Student: The target is a GNAT family N-acetyltransferase from Bacillales.

Target sequence: MLEVRKAIISDASQVVAVIKNAEESGFMLFSPGERKVSAEAFAKYIDSINRHDKSGIFVACENEQILGYMIVQNEKPQRIAHRAYVVIGVHSKSRGKGVGKALFTYVIEWAKQISLHRLDLTVIATNEVAINLYKKMGFEIEGIKRDSLFIDGEFVDEYYMSILI

Starting minibinder: MTLEELKDLALFAILDVEAAKEILREAAKLSPEDQKDLDQFMDVAYYFSAMISGDPEFTNKTFEQYKAEMEKLVKEDDQ

Predicted complex (target, then binder):
């Protein structure tokens, strides 16, 4: 049974494993192994971000296994306090289980309840699976971030996408 | 500033040069254990802030490199 909830400190090692797995997909900003995130340090991050009423880290779990995560980071300046940026990662072995949809369904409802108006993300333009998920959840493409990444000898575009809620 | 206040500042403003310098100045006043705690926290906060910004100025640097640059600026300001 797939469940979505806010992350707790004890989730840190599993979430770090999902982050590392997602980097191995080739669709993340950082190459595999380029950045190191320790479970100890990530636990401190979970503790801090979850204390804020409009930010947080969420996990999708099944049978005590964390299959995906979403980070929601609200902006502090007053003029942009109505919005948050989202980062999502789903474990490669958990594809096809509706993890991404479950995370977005929960987080969008949570964001409405706390009066966030806009959620933003960026996505590599060739990541059709992720883009289709985001469109299904109501995100729209707002623009192209041209030649945003250099991957395997080629420049790759990203899309700016957002949802108004 | 307390450890928790510095974590809050880092969470939201670690990429702002003036905020980063202030965090480093205040971090020096913490116990060695709290300095290590804050440093570990900042590494993760920097990772996600850099990712979210998408700015090569930050994504091309590790936190340790960024921190060293800010430490240099703090020393220059103190002259």
């Amino acid at each position: 049974m797939l469940e979505v909830r806010k992350a707790i400190i004890s989730d840190a090692s599993q979430v770090v494993a999902v982050i590392k797995n997602a980097e191995e997909s080739g669709f993340m900003l950082f190459s595999p192994g380029e950045r190191k995130v320790s479970a100890e340090a990530f636990a401190k991050y979970i503790d801090s971000i979850n204390r804020h009423d409009k930010s947080g880290i969420f996990v999708a779990c099944e049978n005590e296994q964390i299959l995906g995560y979403m980070i929601v980071q609200n902006e502090k300046p007053q003029r942009i306090a109505h919005r948050a940026y989202v980062v999502i990662g789903v474990h490669s072995k958990s594809r096809g289980k509706g993890v991404g949809k479950a995370l977005f369904t929960y987080v969008i409802e949570w964001a409405k309840q706390i009066s966030l108006h806009r959620l933003d993300l960026t996505v590599i333009a060739t990541n059709e699976v992720a883009i289709n998920l985001y469109k299904k959840m109501g995100f729209e493409i707002e623009g192209i971030k041209r030649d945003s990444l250099f991957i395997d000898g080629e420049f790759v575009d990203e899309y700016y996408m957002s949802i108004l809620i | 500033m307390t450890l928790e206040e510095l974590k809050d500042l880092a969470l939201f403003a670690i990429l702002d040069v003036e905020a980063a310098k202030e965090i480093l100045r205040e971090a020096a006043k913490l116990s060695p254990e709290d300095q290590k705690d804050l440093d570990q926290f900042m590494d993760v906060a920097y990772y996600f802030s850099a990712m979210i910004s998408g700015d090569p100025e930050f994504t091309n640097k590790t936190f340790e490199q960024y921190k060293a640059e800010m430490e240099k600026l703090v020393k220059e300001d103190d002259q």

All structures and outcomes here are computed predictions, untested by experiment.

What does S53A+E71L do to the binder's affinity for the target?

Tutor: It raises predicted affinity, so this candidate becomes the baseline. Binder position 53, in helix 3, only grazes target Lys145 as serine or alanine, and position 71, in helix 5, has no lasting target contact either way. Elsewhere, binder Asp8 settles against target His52, while binder Glu4 loses its salt bridge to target Arg51. The contacts don't reveal which change helps.

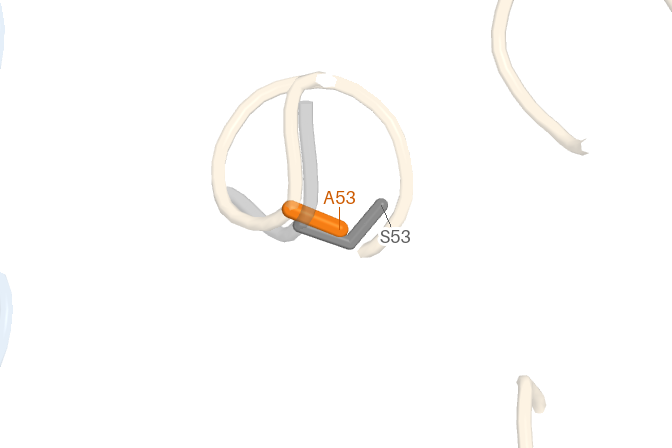
S53A, with no target residue near enough to draw; close-ups show the old side chain in gray, the new in orange and target residues in blue. The close-ups each come from a single predicted structure, whose polar contacts are dashed; a bond that most other predictions lack is treated as absent in the text.

Student: Does the F48K+N60Y candidate lose affinity?

Tutor: Yes, a large loss is predicted, with no reliable placement on the target. Binder Phe48, in helix 3, normally nestles against target Phe42, Tyr45 and Ile71, while Asn60, in helix 4, only brushes target Arg35. A charge in that hydrophobic patch is the likelier problem, though the changes aren't separated.

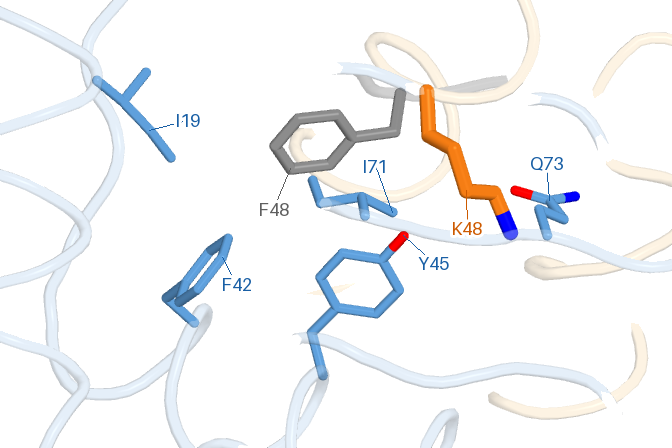
F48K with target Ile19, Phe42, Tyr45, Ile71 and Gln73.

Student: I need a binder at least as good as the baseline. Does E4R+D43Y clear that bar?

Tutor: No, it is predicted to fall far short. Binder Glu4, in helix 1, skims target Arg51, and Asp43, in helix 3, skims target Lys36; the candidate has no convincing bound position. Removing two acids near positive residues may spoil the charge match, and tyrosine may be too bulky.

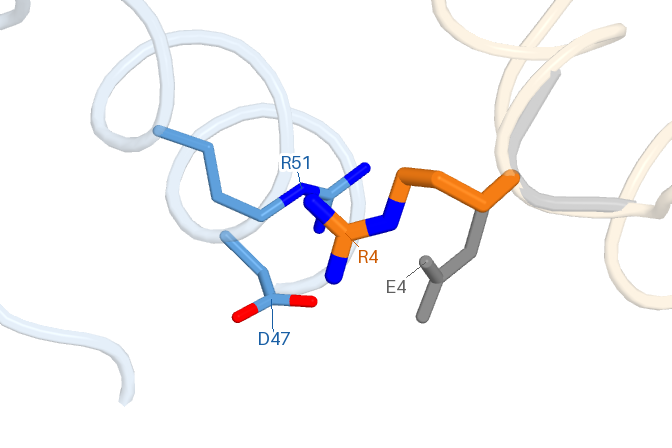
E4R overlaid on the baseline's pose, with target Asp47 and Arg51.

Student: Is T62I a gain, a loss or neutral for binding?

Tutor: A large predicted loss. Binder Thr62 lies in a loop without persistent target contact, yet isoleucine leaves the docking uncertain. Contacts don't explain this; perhaps threonine supports the loop's shape.

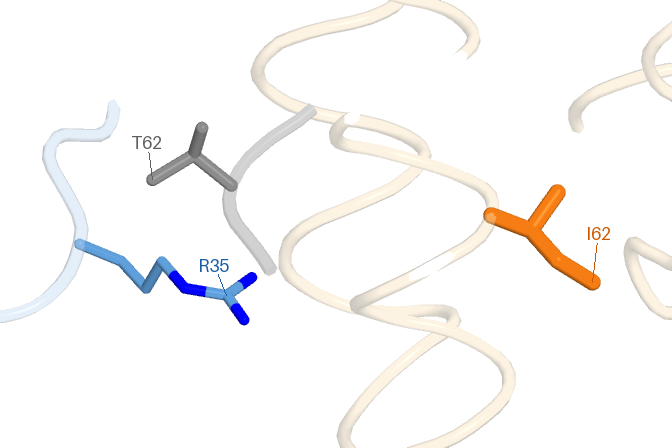
T62I overlaid on the baseline's pose, with target Arg35.

Student: Does T62R cost us anything in binding?

Tutor: Yes, predicted binding drops. Unlike threonine, the arginine hydrogen-bonds to the backbone of target Glu34 and leans on target Arg35, but binder Asp8 no longer rests on target His52. Both replacements fare worse, suggesting that threonine's role within the loop outweighs added contacts.

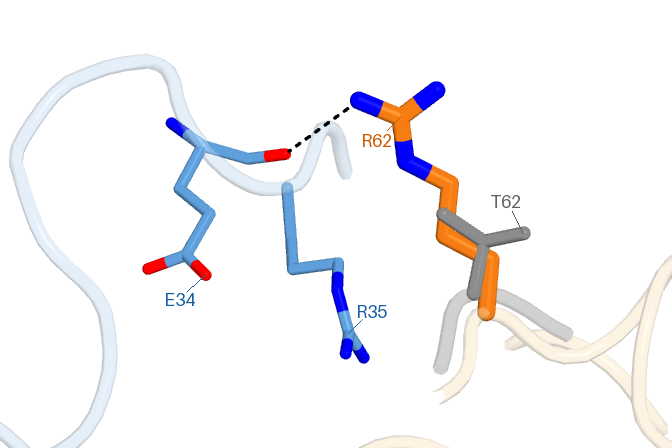
T62R with target Glu34 and Arg35.

Student: What does F12M+K61E do to affinity?

Tutor: It sharply lowers predicted affinity. Binder Phe12, in helix 1, touches target His52, Gln73 and Lys76; methionine keeps only Lys76. Binder loop position 61 retains its backbone hydrogen bond to target Arg35, but binder Thr59 loses its own, among other contact shifts. Losing the broad aromatic ring may matter, though the charge reversal could contribute.

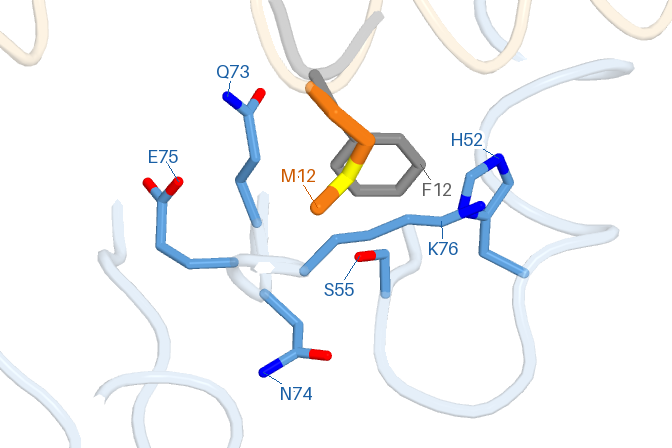
F12M with nearby target residues, including His52, Gln73 and Lys76.

Student: Does the F41M candidate lose affinity?

Tutor: No, it gains predicted affinity and becomes the baseline. At binder position 41, in helix 3, methionine meets target Lys44, Tyr45 and Ser48 just as phenylalanine does, while binder Ile52 slips off target Gln73. The contacts offer no clear cause; a flexible hydrophobic chain may simply fit more comfortably.

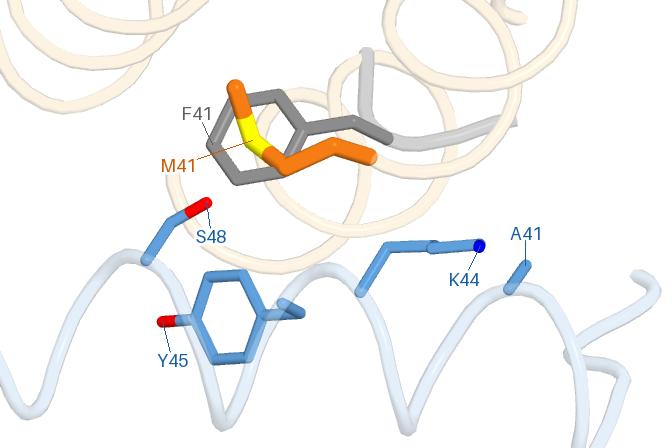
F41M with target Ala41, Lys44, Tyr45 and Ser48.

Student: Does V44T+F48L at least match the baseline?

Tutor: No, its modelled binding falls far short. Binder Val44, in helix 3, sits against target Ala41, Phe42 and Tyr45. Threonine keeps the aromatic contacts and hydrogen-bonds to that alanine's backbone. Binder Leu48 keeps target Tyr45 and Ile71 but misses Phe42. A more polar, less well-filled core plausibly hurts, though neither change is isolated.

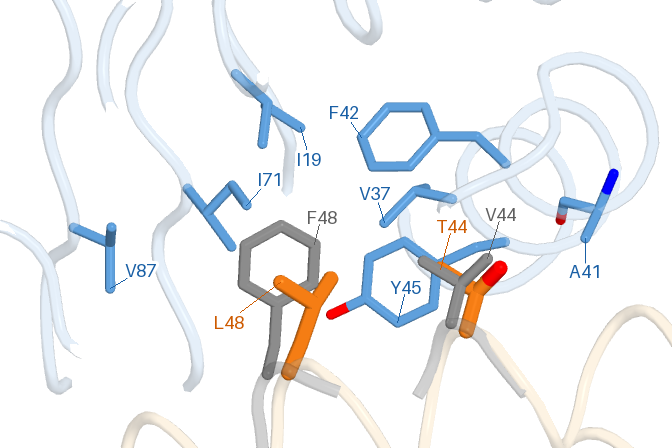
V44T+F48L with nearby target residues, including Ala41, Phe42, Tyr45 and Ile71.

Student: How would you label F48R: gain, loss or neutral?

Tutor: Loss, and a large one in the prediction. No dependable complex emerges once binder Phe48's ring is gone from target Phe42, Tyr45 and Ile71. This change stands alone, and together with the lysine and leucine candidates it suggests that the patch needs a large hydrophobic side chain.

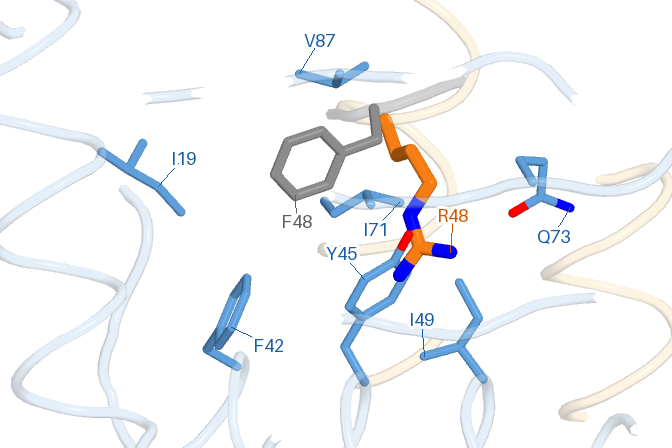
F48R overlaid on the baseline's pose, with target residues including Phe42, Tyr45 and Ile71.

Student: Does D43W cost us any binding?

Tutor: Yes, the expected cost is heavy. Binder Asp43 has only glancing contact with target Lys36, yet the tryptophan candidate cannot be placed reliably. As with the earlier tyrosine, added bulk or lost negative charge could be responsible.

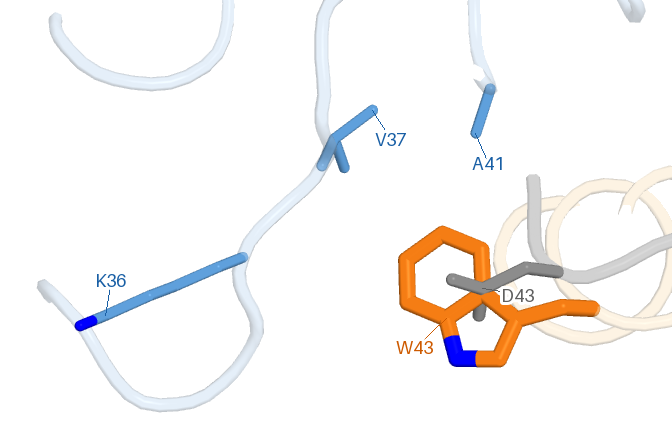
D43W with target Lys36, Val37 and Ala41.

Student: What does A13D do to affinity?

Tutor: It raises computed affinity and joins the baseline. Binder position 13, in helix 1, makes no stable target contact before or after, so the effect looks indirect. Binder Asp8 gains a salt bridge to target Arg51, binder Leu11 reaches target His52, and binder Ile52 regains target Gln73. The helix may sit a little differently.

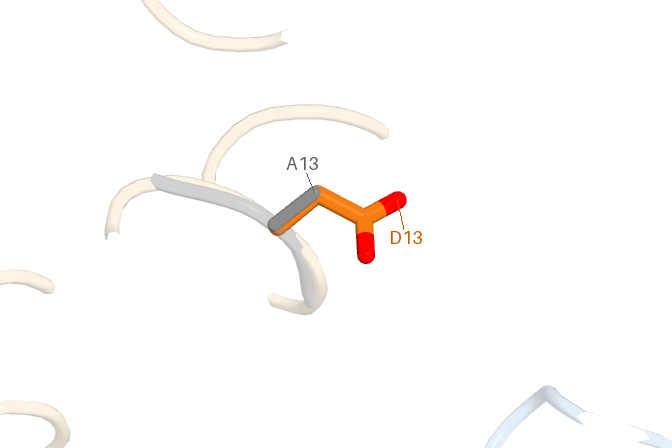
A13D, with no target residue close enough to show.

Student: Does the N60D+K61D candidate lose affinity?

Tutor: Yes, predicted affinity falls steeply. Binder position 60 still brushes target Arg35, and position 61 keeps its backbone bond to it. Farther away, binder Phe12 picks up target Gln73, but binder Asp8 loses its hold on target Arg51 and His52. That distant loss may explain more than anything at the changed positions.

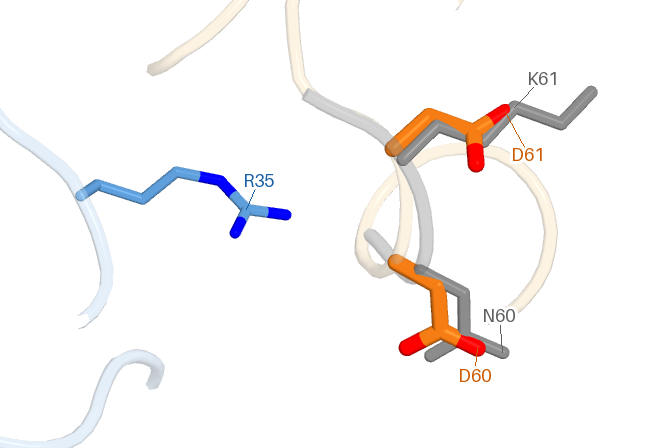
N60D+K61D with target Arg35.

Student: Is A50L at least as good as the baseline?

Tutor: No, it is predicted to fall short. Binder Ala50, in helix 3, scarcely reaches target Leu29, whereas leucine presses on target Phe30. However, binder Met51 loses target Val87, binder Leu11 loses target His52, and binder Asp8's salt bridge breaks. The extra bulk may nudge the binder out of position.

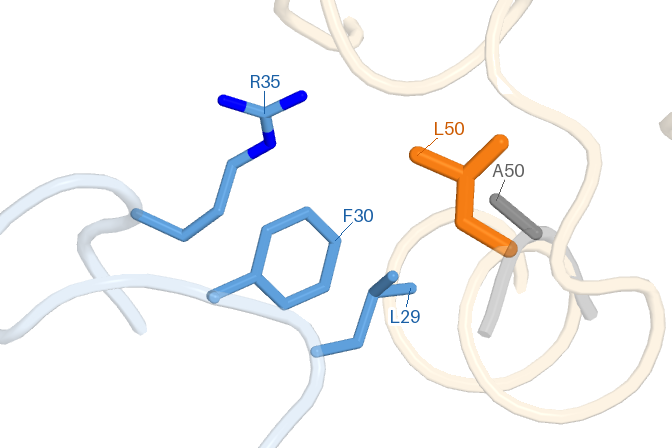
A50L with target Leu29, Phe30 and Arg35.

Student: Is T59S a gain, a loss or neutral?

Tutor: Neutral in predicted binding, so the baseline keeps Thr59. At this position in binder helix 4, serine gives up contact with target Leu29 but preserves the backbone hydrogen bond to target Arg35. Threonine's methyl group seems dispensable.

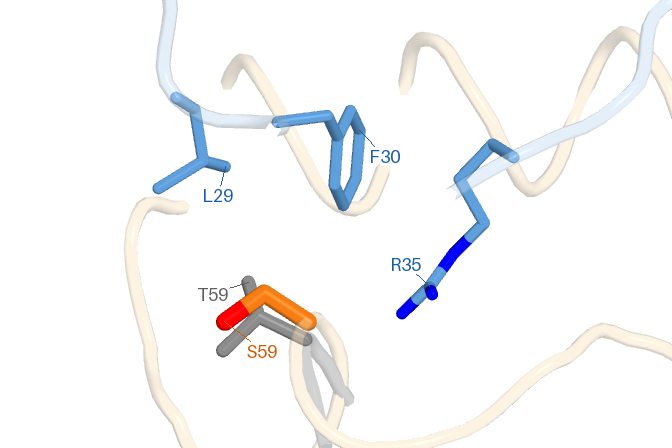
T59S with target Leu29, Phe30 and Arg35.

Student: Does K7L cost us anything in binding?

Tutor: Yes, much predicted binding is lost. Binder position 7, in helix 1, only skirts target Ser48 and Arg51 as either residue. Binder Met41 gains contact with target Tyr45, but binder Asp8 loses its salt bridge to target Arg51, and binder Leu11 leaves target His52. Lysine may help position this helix indirectly.

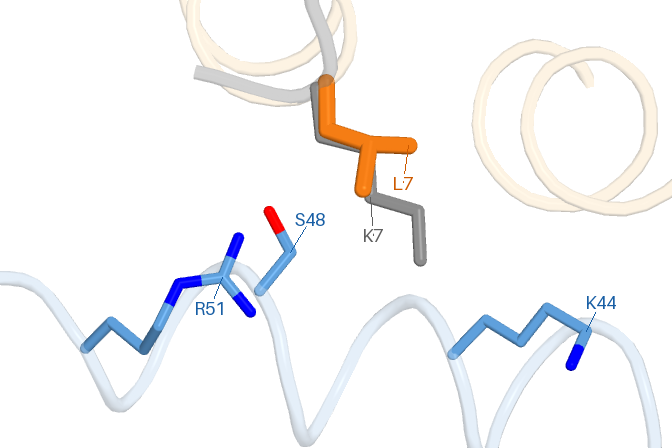
K7L with target Lys44, Ser48 and Arg51.

Student: Which design is best overall?

Tutor: The one carrying A13D+F41M+S53A+E71L. It is predicted to bind far better than the start, with a confidently modelled interface.

Final sequence: MTLEELKDLALFDILDVEAAKEILREAAKLSPEDQKDLDQMMDVAYYFSAMIAGDPEFTNKTFEQYKAEMLKLVKEDDQ

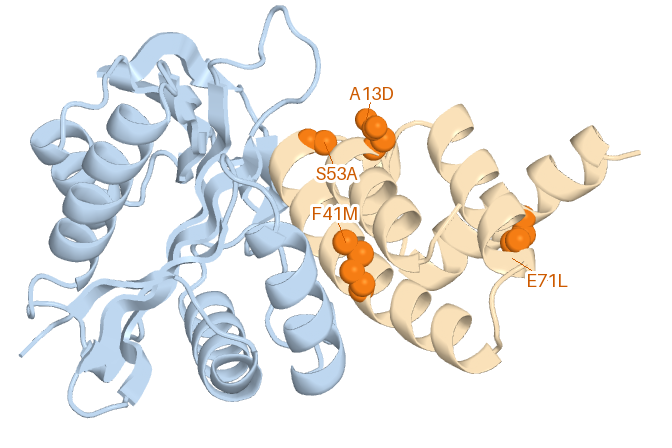
The final complex, with the target pale blue, the binder pale orange and side chains that differ from the start as orange spheres.

Student: What does this target want from a binder?

Tutor: The predictions favor a hydrophobic face on binder helix 3. Val44 and a large ring at position 48 cover the target patch around Phe42 and Tyr45, and flexible Met41 lies along target Lys44 and Ser48. Binder Met51 and Ile52 extend that face across target Leu29, Phe30, Tyr85 and Val87, while binder Tyr47 adds ring contacts and a hydrogen bond to target Glu23.

On helix 1, they favor acidic Glu4 and Asp8 facing target Arg51, hydrophobic Leu11 and Phe12 against target His52, and Lys7 and Asp13 in apparently supporting roles. Binder positions 59 and 61 hold target Arg35 through their backbones, with threonine preferred nearby at 62.

They disfavor positive charge at binder position 48 and added bulk at 43 or 50. Acids at 60 and 61 and a polar residue at 44 also look risky, though these appear only in paired changes. A new contact seems worth little if it unsettles those already in place.